# Fitting a nanobody to a plasmid stabilization protein

How can one binding surface suit both charged and oily side chains? The target, a plasmid stabilization system protein from Cyanobacteriota, poses this problem at a site where a helix rich in lysine and glutamine lies beside hydrophobic loop and strand residues.

Target sequence: MSQYIISQPASRDLQDILNYFAVENVNASERFLQSFNKKCQQLVSFPNMGRQYDNLRLGLRGLPLDGYIILYQVGKDRIEIVRVVSGKRNLETLFANPEEE

The binder is a 122-residue nanobody that starts as: AVQLQASGGGFVQPGGSLRLSCAASGFMDVEWEYNWFRQAPGKEREFVSEINEARVFRYYADSVKGRFTISRDNSKNTVYLQMNSLRAEDTATYYCAKMSNNDEGQVDPHYWGQGTQVTVSS

Here is the predicted structure of the unmutated complex.
Amino acid sequence: MSQYIISQPASRDLQDILNYFAVENVNASERFLQSFNKKCQQLVSFPNMGRQYDNLRLGLRGLPLDGYIILYQVGKDRIEIVRVVSGKRNLETLFANPEEE
Amino acid sequence: AVQLQASGGGFVQPGGSLRLSCAASGFMDVEWEYNWFRQAPGKEREFVSEINEARVFRYYADSVKGRFTISRDNSKNTVYLQMNSLRAEDTATYYCAKMSNNDEGQVDPHYWGQGTQVTVSS
Repeated sequence: MSQYIISQPASRDLQDILNYFAVENVNASERFLQSFNKKCQQLVSFPNMGRQYDNLRLGLRGLPLDGYIILYQVGKDRIEIVRVVSGKRNLETLFANPEEE
Repeated sequence: AVQLQASGGGFVQPGGSLRLSCAASGFMDVEWEYNWFRQAPGKEREFVSEINEARVFRYYADSVKGRFTISRDNSKNTVYLQMNSLRAEDTATYYCAKMSNNDEGQVDPHYWGQGTQVTVSS
């Protein structure tokens, strides 16, 4: 059974990206979503294909998609999609300041 | 159905080079993703490299980045993996595969051929 889940933050990221593409061309939005789903299924088959980002969070990995990075973690039984962010973004700031208190 | 055949493996000393070829028996769409994977004895098959020519996209596993180069010759329906600065840990059977949706929208590494053995030993 293929298993991945999309976290709430990643779902919001994905929705924002799809909305951005839909402003320009609804077909581009559909192609991105199809490509995203394809990559997630590929990660289920090959969980370690993404680049390691342990310096940001232990166990974090990333796989590029169309100028974005799919950030994910490998669990016992599933892949968790943590974020989907622009490849131009400084990833260190993404994880640098969680609300600790 | 397109069949993919990997070739070009062999014995090489550490620091040496090999060039693997992945020849298609049919049409190789530039919009499709083509991959190299490898499997060492007793280990899981792991990703090595990916190319999508239409998107000018080439991607490498961290373990081979800077040493391996994936390329495509559209006139010969062939994808290549140039492997430089080979190390003992690169010893494995190397496979090429097409990564595309089937009619059901599922992603599957279709067209796994027999692999080609690469052995790096002094």

All structures and binding outcomes here are computed, not measured. Numbering is sequential along each chain and follows no antibody scheme. Each trial mutates the best design so far, called the reference.

At the start, binder E33 and E50 form salt bridges with target K39, and binder R55 pairs with target D66. Binder F37 and W112 lie against target F46, and binder F47 against target M49. The binder's CDR2 loop covers target L63 and P64, while its CDR3 loop meets the helix.

## CDR3 along the helix

Trial 1 mutates V to S at position 107. The variant is predicted to bind far more strongly than the starting design. Binder V107 rests against target K38 and Q41, whereas serine has no steady partner. Contacts appear nearby, however: binder N101 and H110 hydrogen-bond to target K38 and Q42, respectively, and binder P109 meets target Q41. The smaller, polar side chain may let the loop settle differently. This variant becomes the reference.

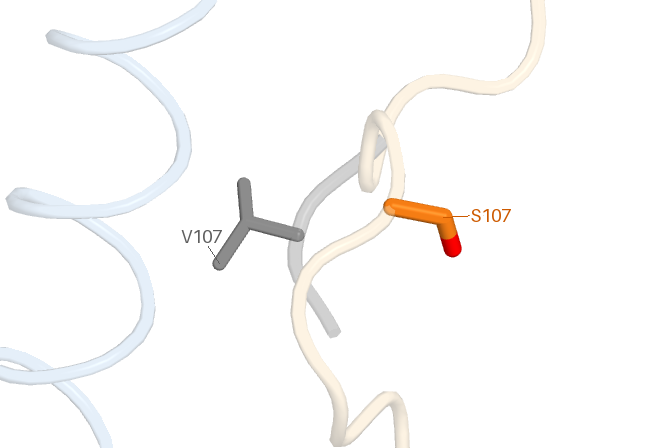
V to S at binder position 107, with the old binder laid onto the new pose, the old side chain gray and the new orange; target residues, otherwise blue, are too distant to be drawn. These views use one predicted model apiece and draw its polar contacts as dashes; some don't hold up in repeat predictions, and the text doesn't count them.

Trial 2 changes H to F at position 110. The predicted outcome is a large decline in binding. Binder H110 touches target Q42 and F46 and hydrogen-bonds to the glutamine; the variant cannot be placed reliably. Phenylalanine cannot make that bond, which may matter in this version of the interface.

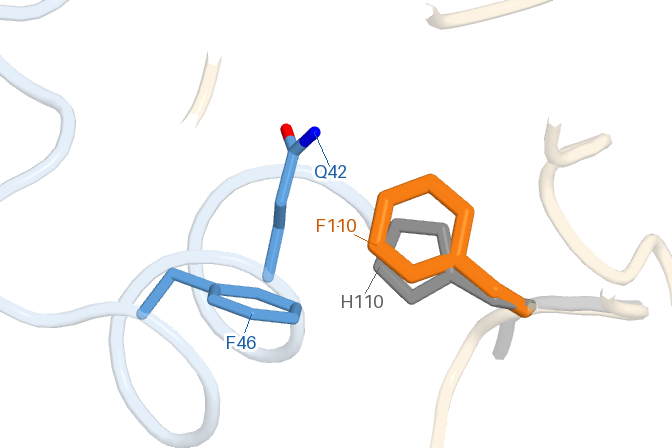
H to F at binder position 110, beside target Q42 and F46.

## Around the helix lysines

Trial 3 mutates E to R at position 50. Taken alone, this mutation is expected to make binding far weaker. Binder E50 forms a salt bridge with target K39, so arginine probably replaces attraction with repulsion. No dependable binding geometry emerges.

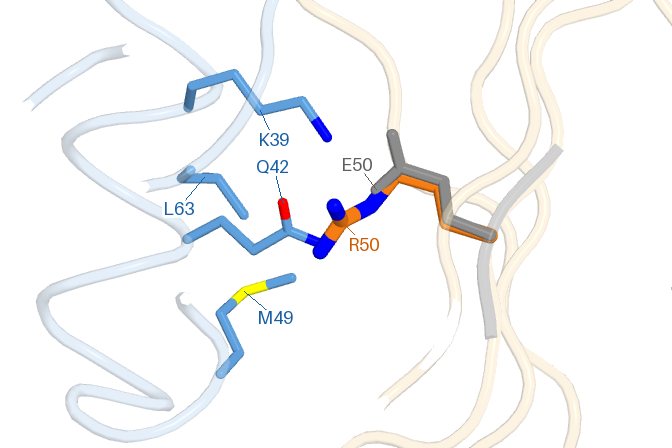
E to R at binder position 50, laid onto the earlier pose, with target K39, Q42, M49 and L63.

Trial 4 combines E to D at position 33, R to N at 55, F to Y at 57 and M to D at 99. After these mutations, the binder is predicted to bind far more loosely. In the reference, binder E33 pairs with target K39, binder F57 covers target P64, and binder M99 lies along target K38 and Q42; binder R55 has no steady partner. The variant's placement is uncertain, and no single mutation can be blamed.

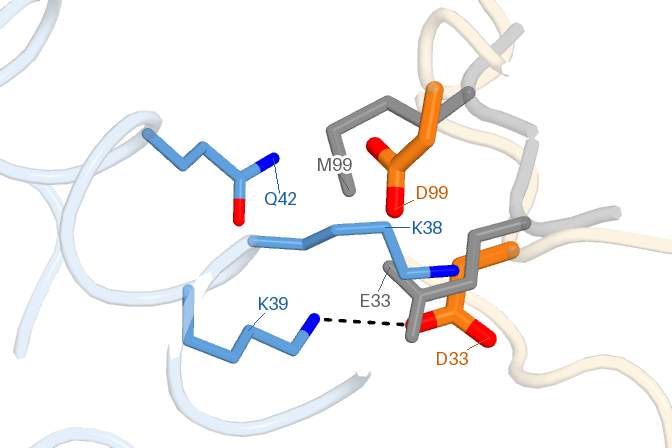
M to D at binder position 99 and E to D at 33, with target K38, K39 and Q42.

## The rim and the strand patch

Trial 5 mutates E to S at position 31. In the model, the variant seems to bind about as strongly as the reference. Binder E31 only grazes target R31, and serine makes no lasting contact. The hydrogen bond from binder N101 to target K38 also disappears, suggesting that it is dispensable. The reference is retained.

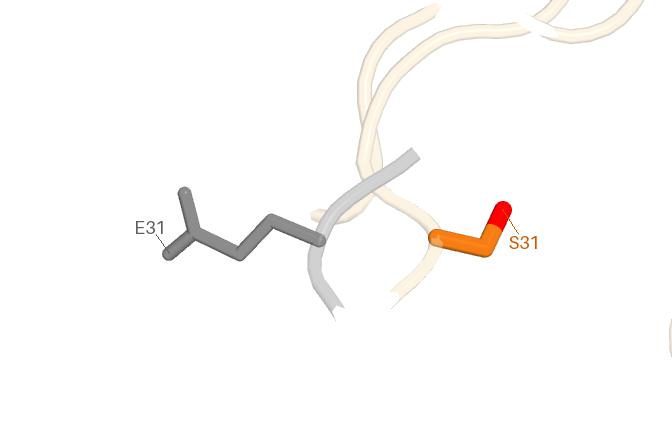
E to S at binder position 31, with the old binder laid onto the new pose and no target residue near enough to draw.

Trial 6 makes three changes: S to I at position 100, S to E at 107 and H to F at 110. Computed binding declines steeply. Neither serine has a steady target contact, and the variant has no reliable placement. Losing binder H110's hydrogen bond to target Q42 could suffice, as in trial 2, but the effects are not separated.

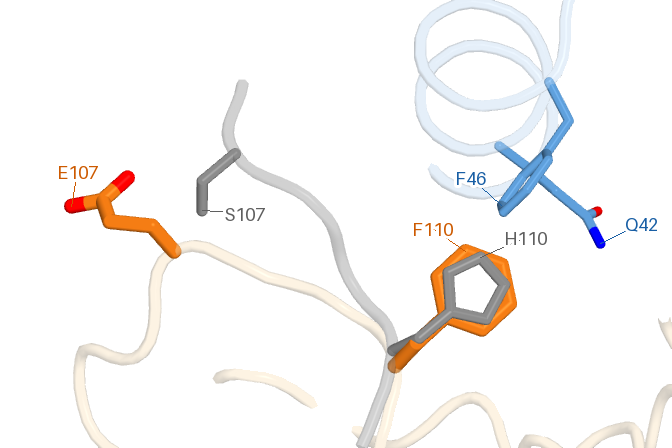
H to F at binder position 110 and S to E at 107, with target Q42 and F46.

Trial 7 mutates F to V at position 57, Y to I at 59 and Q to L at 106. Taken together, these are predicted to loosen binding. Binder V57 loses touch with target P64. Binder I59 still reaches that proline but lacks tyrosine's contact with target L63 and its hydrogen bonds to the backbone of target M49 and R51. Binder L106 gains only a glancing contact with target Q41, apparently too little to compensate.

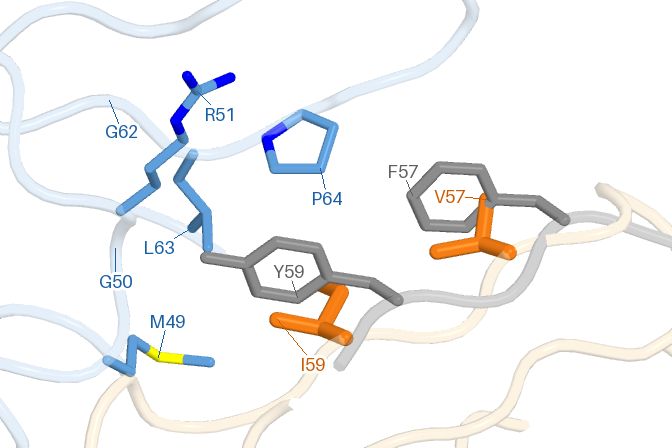
Y to I at binder position 59 and F to V at 57, with target M49, R51, L63 and P64.

In trial 8, after E to R at position 31, the binder is expected to bind about as before. The faint contact with target R31 goes, and none replaces it. Tolerance of both serine and a reversed charge suggests that this position contributes little here. The reference keeps its glutamate.

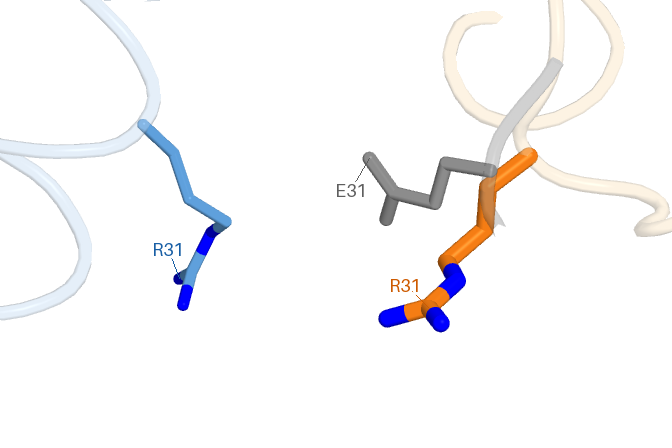
E to R at binder position 31, near target R31.

## The loops across the helix and strand

Trial 9 combines N to L at position 35, M to H at 99 and H to Q at 110. The modelled variant seems to bind far less strongly than the reference. All three original residues touch target Q42, although binder N35 does so only lightly. Changing that glutamine's surroundings may spoil the fit, but there is no trustworthy structure to show how.

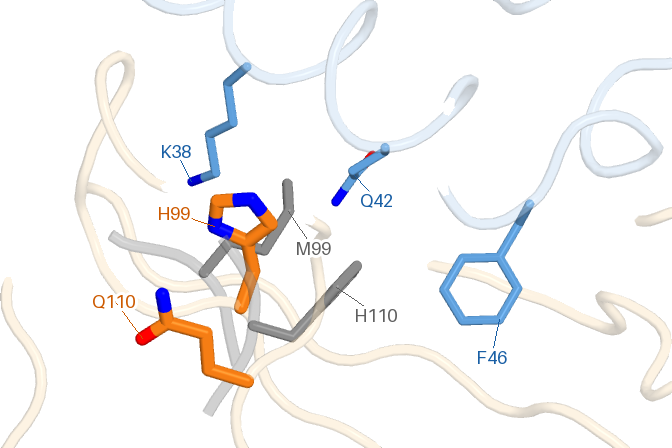
M to H at binder position 99 and H to Q at 110, with target K38, Q42 and F46.

Trial 10 changes Y to F at position 59, S to I at 100 and G to L at 105. The result is a large predicted decline. Phenylalanine lacks the hydroxyl through which binder Y59 presumably bonds to the target backbone. Binder S100 and G105 have no steady contacts, though replacing glycine can restrict a loop. With the variant's position unresolved, either explanation remains possible.

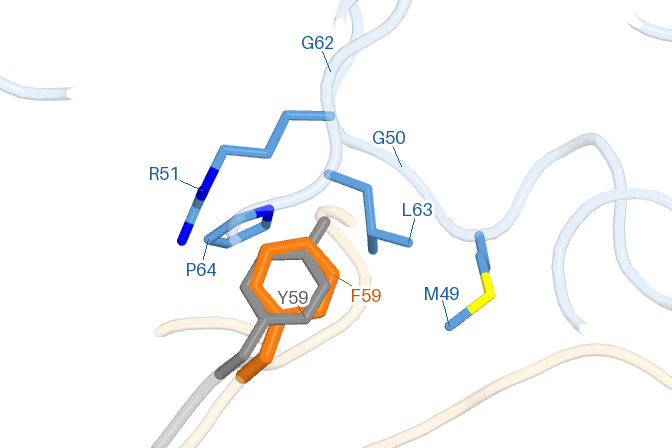
Y to F at binder position 59, with target M49, R51, L63 and P64.

Trial 11 mutates E to D at position 33, M to E at 99 and G to N at 105. As a set, these are expected to weaken binding greatly. The shorter binder D33 may reach target K39 poorly, and binder M99's contacts with target K38 and Q42 may be disturbed. No convincing complex emerges, so an extra acid near the lysines is evidently not enough.

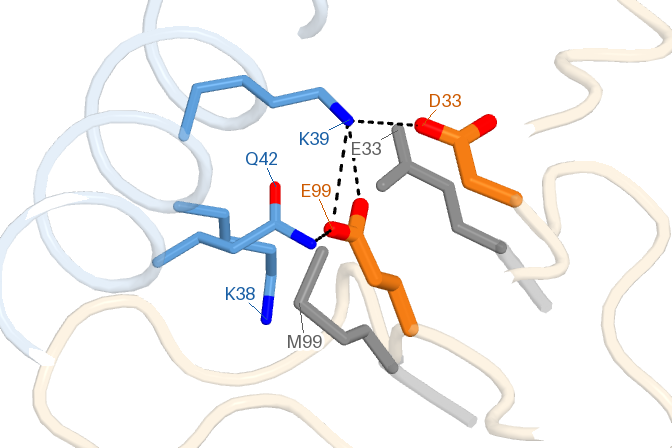
M to E at binder position 99 and E to D at 33, with target K38, K39 and Q42.

Trial 12 combines F to M at position 57, S to D at 100, N to Y at 101 and D to Q at 103. Afterward, predicted binding is far looser. In the reference, binder F57 meets target P64 and binder N101 bonds to target K38; the other two lack steady partners. The variant cannot be placed with confidence, and these contacts do not identify the cause.

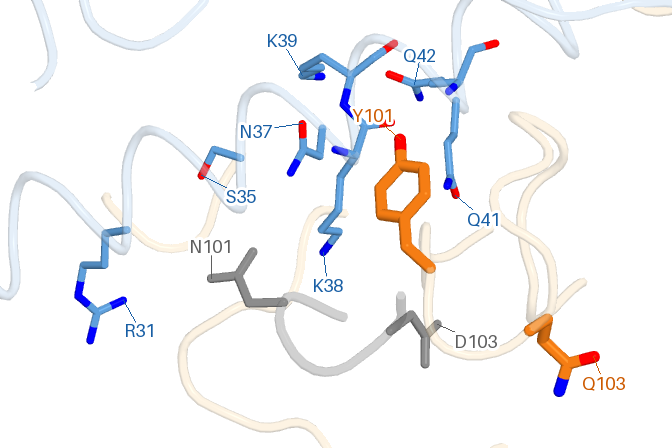
N to Y at binder position 101 and D to Q at 103, laid onto the earlier pose, with target helix residues including K38 and Q41.

Trial 13 mutates F to Y at position 57, R to T at 58 and S to I at 100. The variant seems, by prediction, to bind more strongly than the reference. Binder Y57 brushes target K39 and P64, whereas phenylalanine rests on the proline. Binder I100 gains a light touch on target K38, position 58 still has no steady partner, and binder N101 loses its hydrogen bond. These contacts do not readily explain the gain. All three mutations enter the reference.

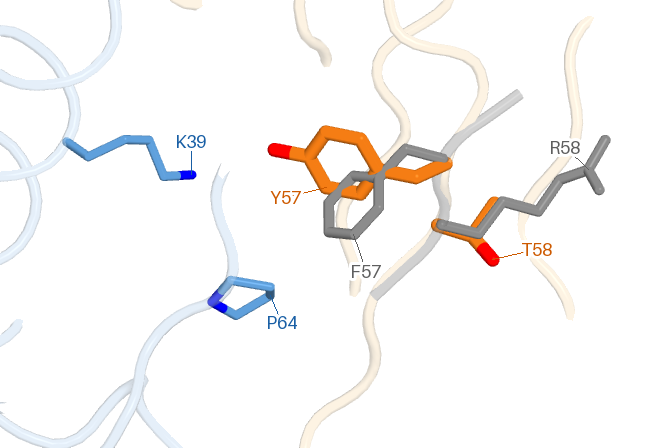
F to Y at binder position 57 and R to T at 58, with target K39 and P64.

## The helix face from target K38 to F46

Trial 14 changes V to G at position 56, Q to V at 106, P to V at 109 and H to F at 110. Predicted binding falls sharply. In the current reference, binder Q106 hydrogen-bonds to the backbone of target Q3 and Y4, binder P109 sits against target Q41 and Q42, and binder H110 bonds to target Q42. Binder V56 has no regular partner. Several CDR3 supports are probably lost together, although the variant yields no reliable complex.

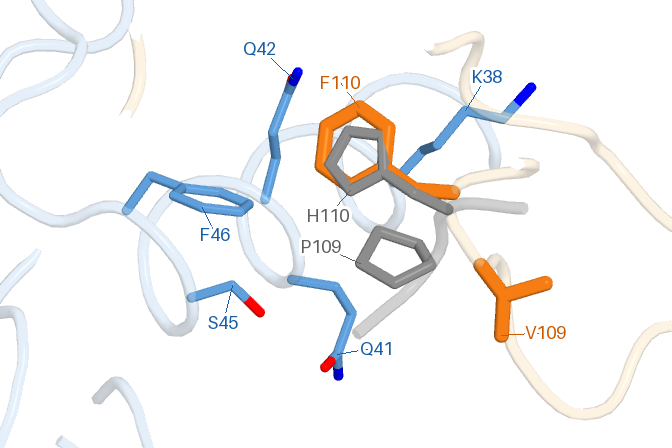
H to F at binder position 110 and P to V at 109, with target Q41, Q42, S45 and F46.

Trial 15 mutates E to F at position 33, M to D at 99, S to E at 107 and H to F at 110. Taken together, these are predicted to tighten binding. Binder F33 trades a salt bridge with target K39 for packing against that lysine and target L65. Binder D99 keeps methionine's contact with target K38 and adds a salt bridge to it. Binder F110 lies against target Q42 and F46 without histidine's hydrogen bond, while binder E107 loses serine's faint touch on target Q41.

Elsewhere, binder E31 and P109 gain contacts with target R31 and S45, respectively. Binder R45 leaves target F46, and binder R55 loses both its salt bridge to target D66 and its proximity to the like-charged target R31. Binder D99, E107 and F110 all occur in earlier variants with far weaker predicted binding, so their value probably depends on their surroundings. The whole set enters the reference.

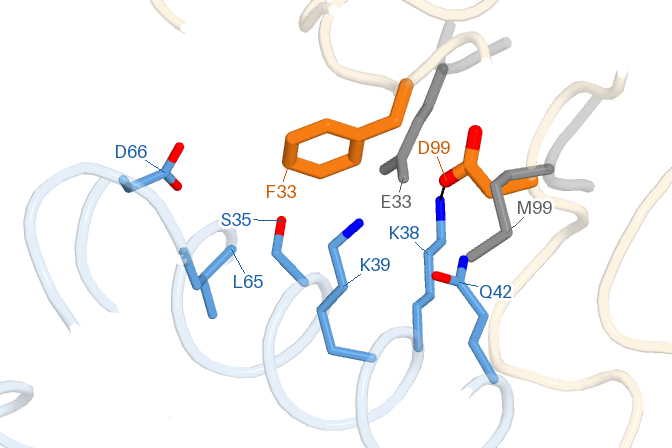
E to F at binder position 33 and M to D at 99, with target K38, K39, Q42 and L65.

In trial 16, after D to Y at position 99, the binder is expected to bind far more loosely. Tyrosine cannot keep the salt bridge to target K38, and its ring may crowd the helix, though the variant's placement is too uncertain to tell. The reference keeps aspartate.

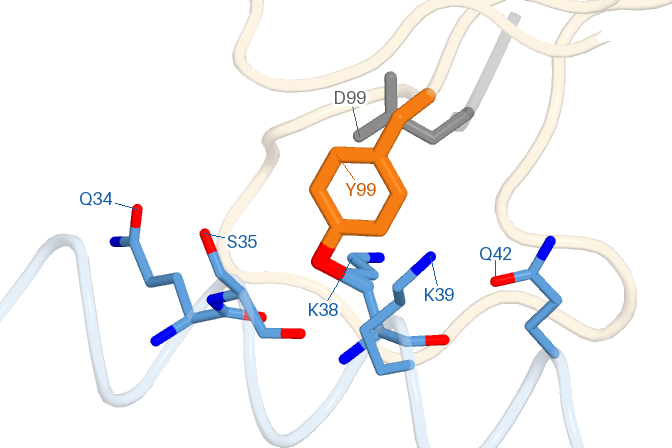
D to Y at binder position 99, with target Q34, S35, K38, K39 and Q42.

## The whole interface

The best design comes from trial 15 and is predicted to bind far better than the start. It carries F33, Y57, T58, D99, I100, E107 and F110.

Final sequence: AVQLQASGGGFVQPGGSLRLSCAASGFMDVEWFYNWFRQAPGKEREFVSEINEARVYTYYADSVKGRFTISRDNSKNTVYLQMNSLRAEDTATYYCAKDINNDEGQEDPFYWGQGTQVTVSS

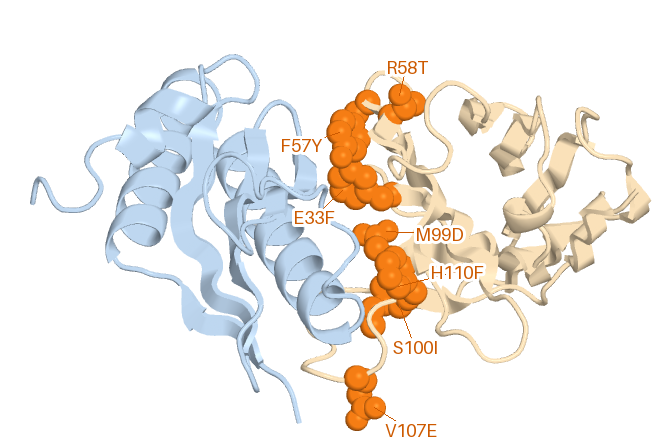
The final complex, with the target pale blue, the binder pale orange and side chains that differ from the start as orange spheres.

The predictions favor acids facing the helix lysines: binder E50 for target K39 and, in the final setting, binder D99 for target K38. Aromatic side chains cover the hydrophobic patches, with binder F33 on target L65, binder F47 on target M49, and binder F37, F110 and W112 around target F46, although positions 37, 47 and 112 are untested. The favored designs also keep an aromatic ring at binder position 57, tyrosine at 59 to bond with the target backbone, and proline at 109 against the helix.

The predictions argue against a positive charge at binder position 50, a bulky ring at 99, and smaller aliphatic side chains at 57 and 59 together. Phenylalanine at 110 is disfavored as a lone mutation and is accepted only in the final combination.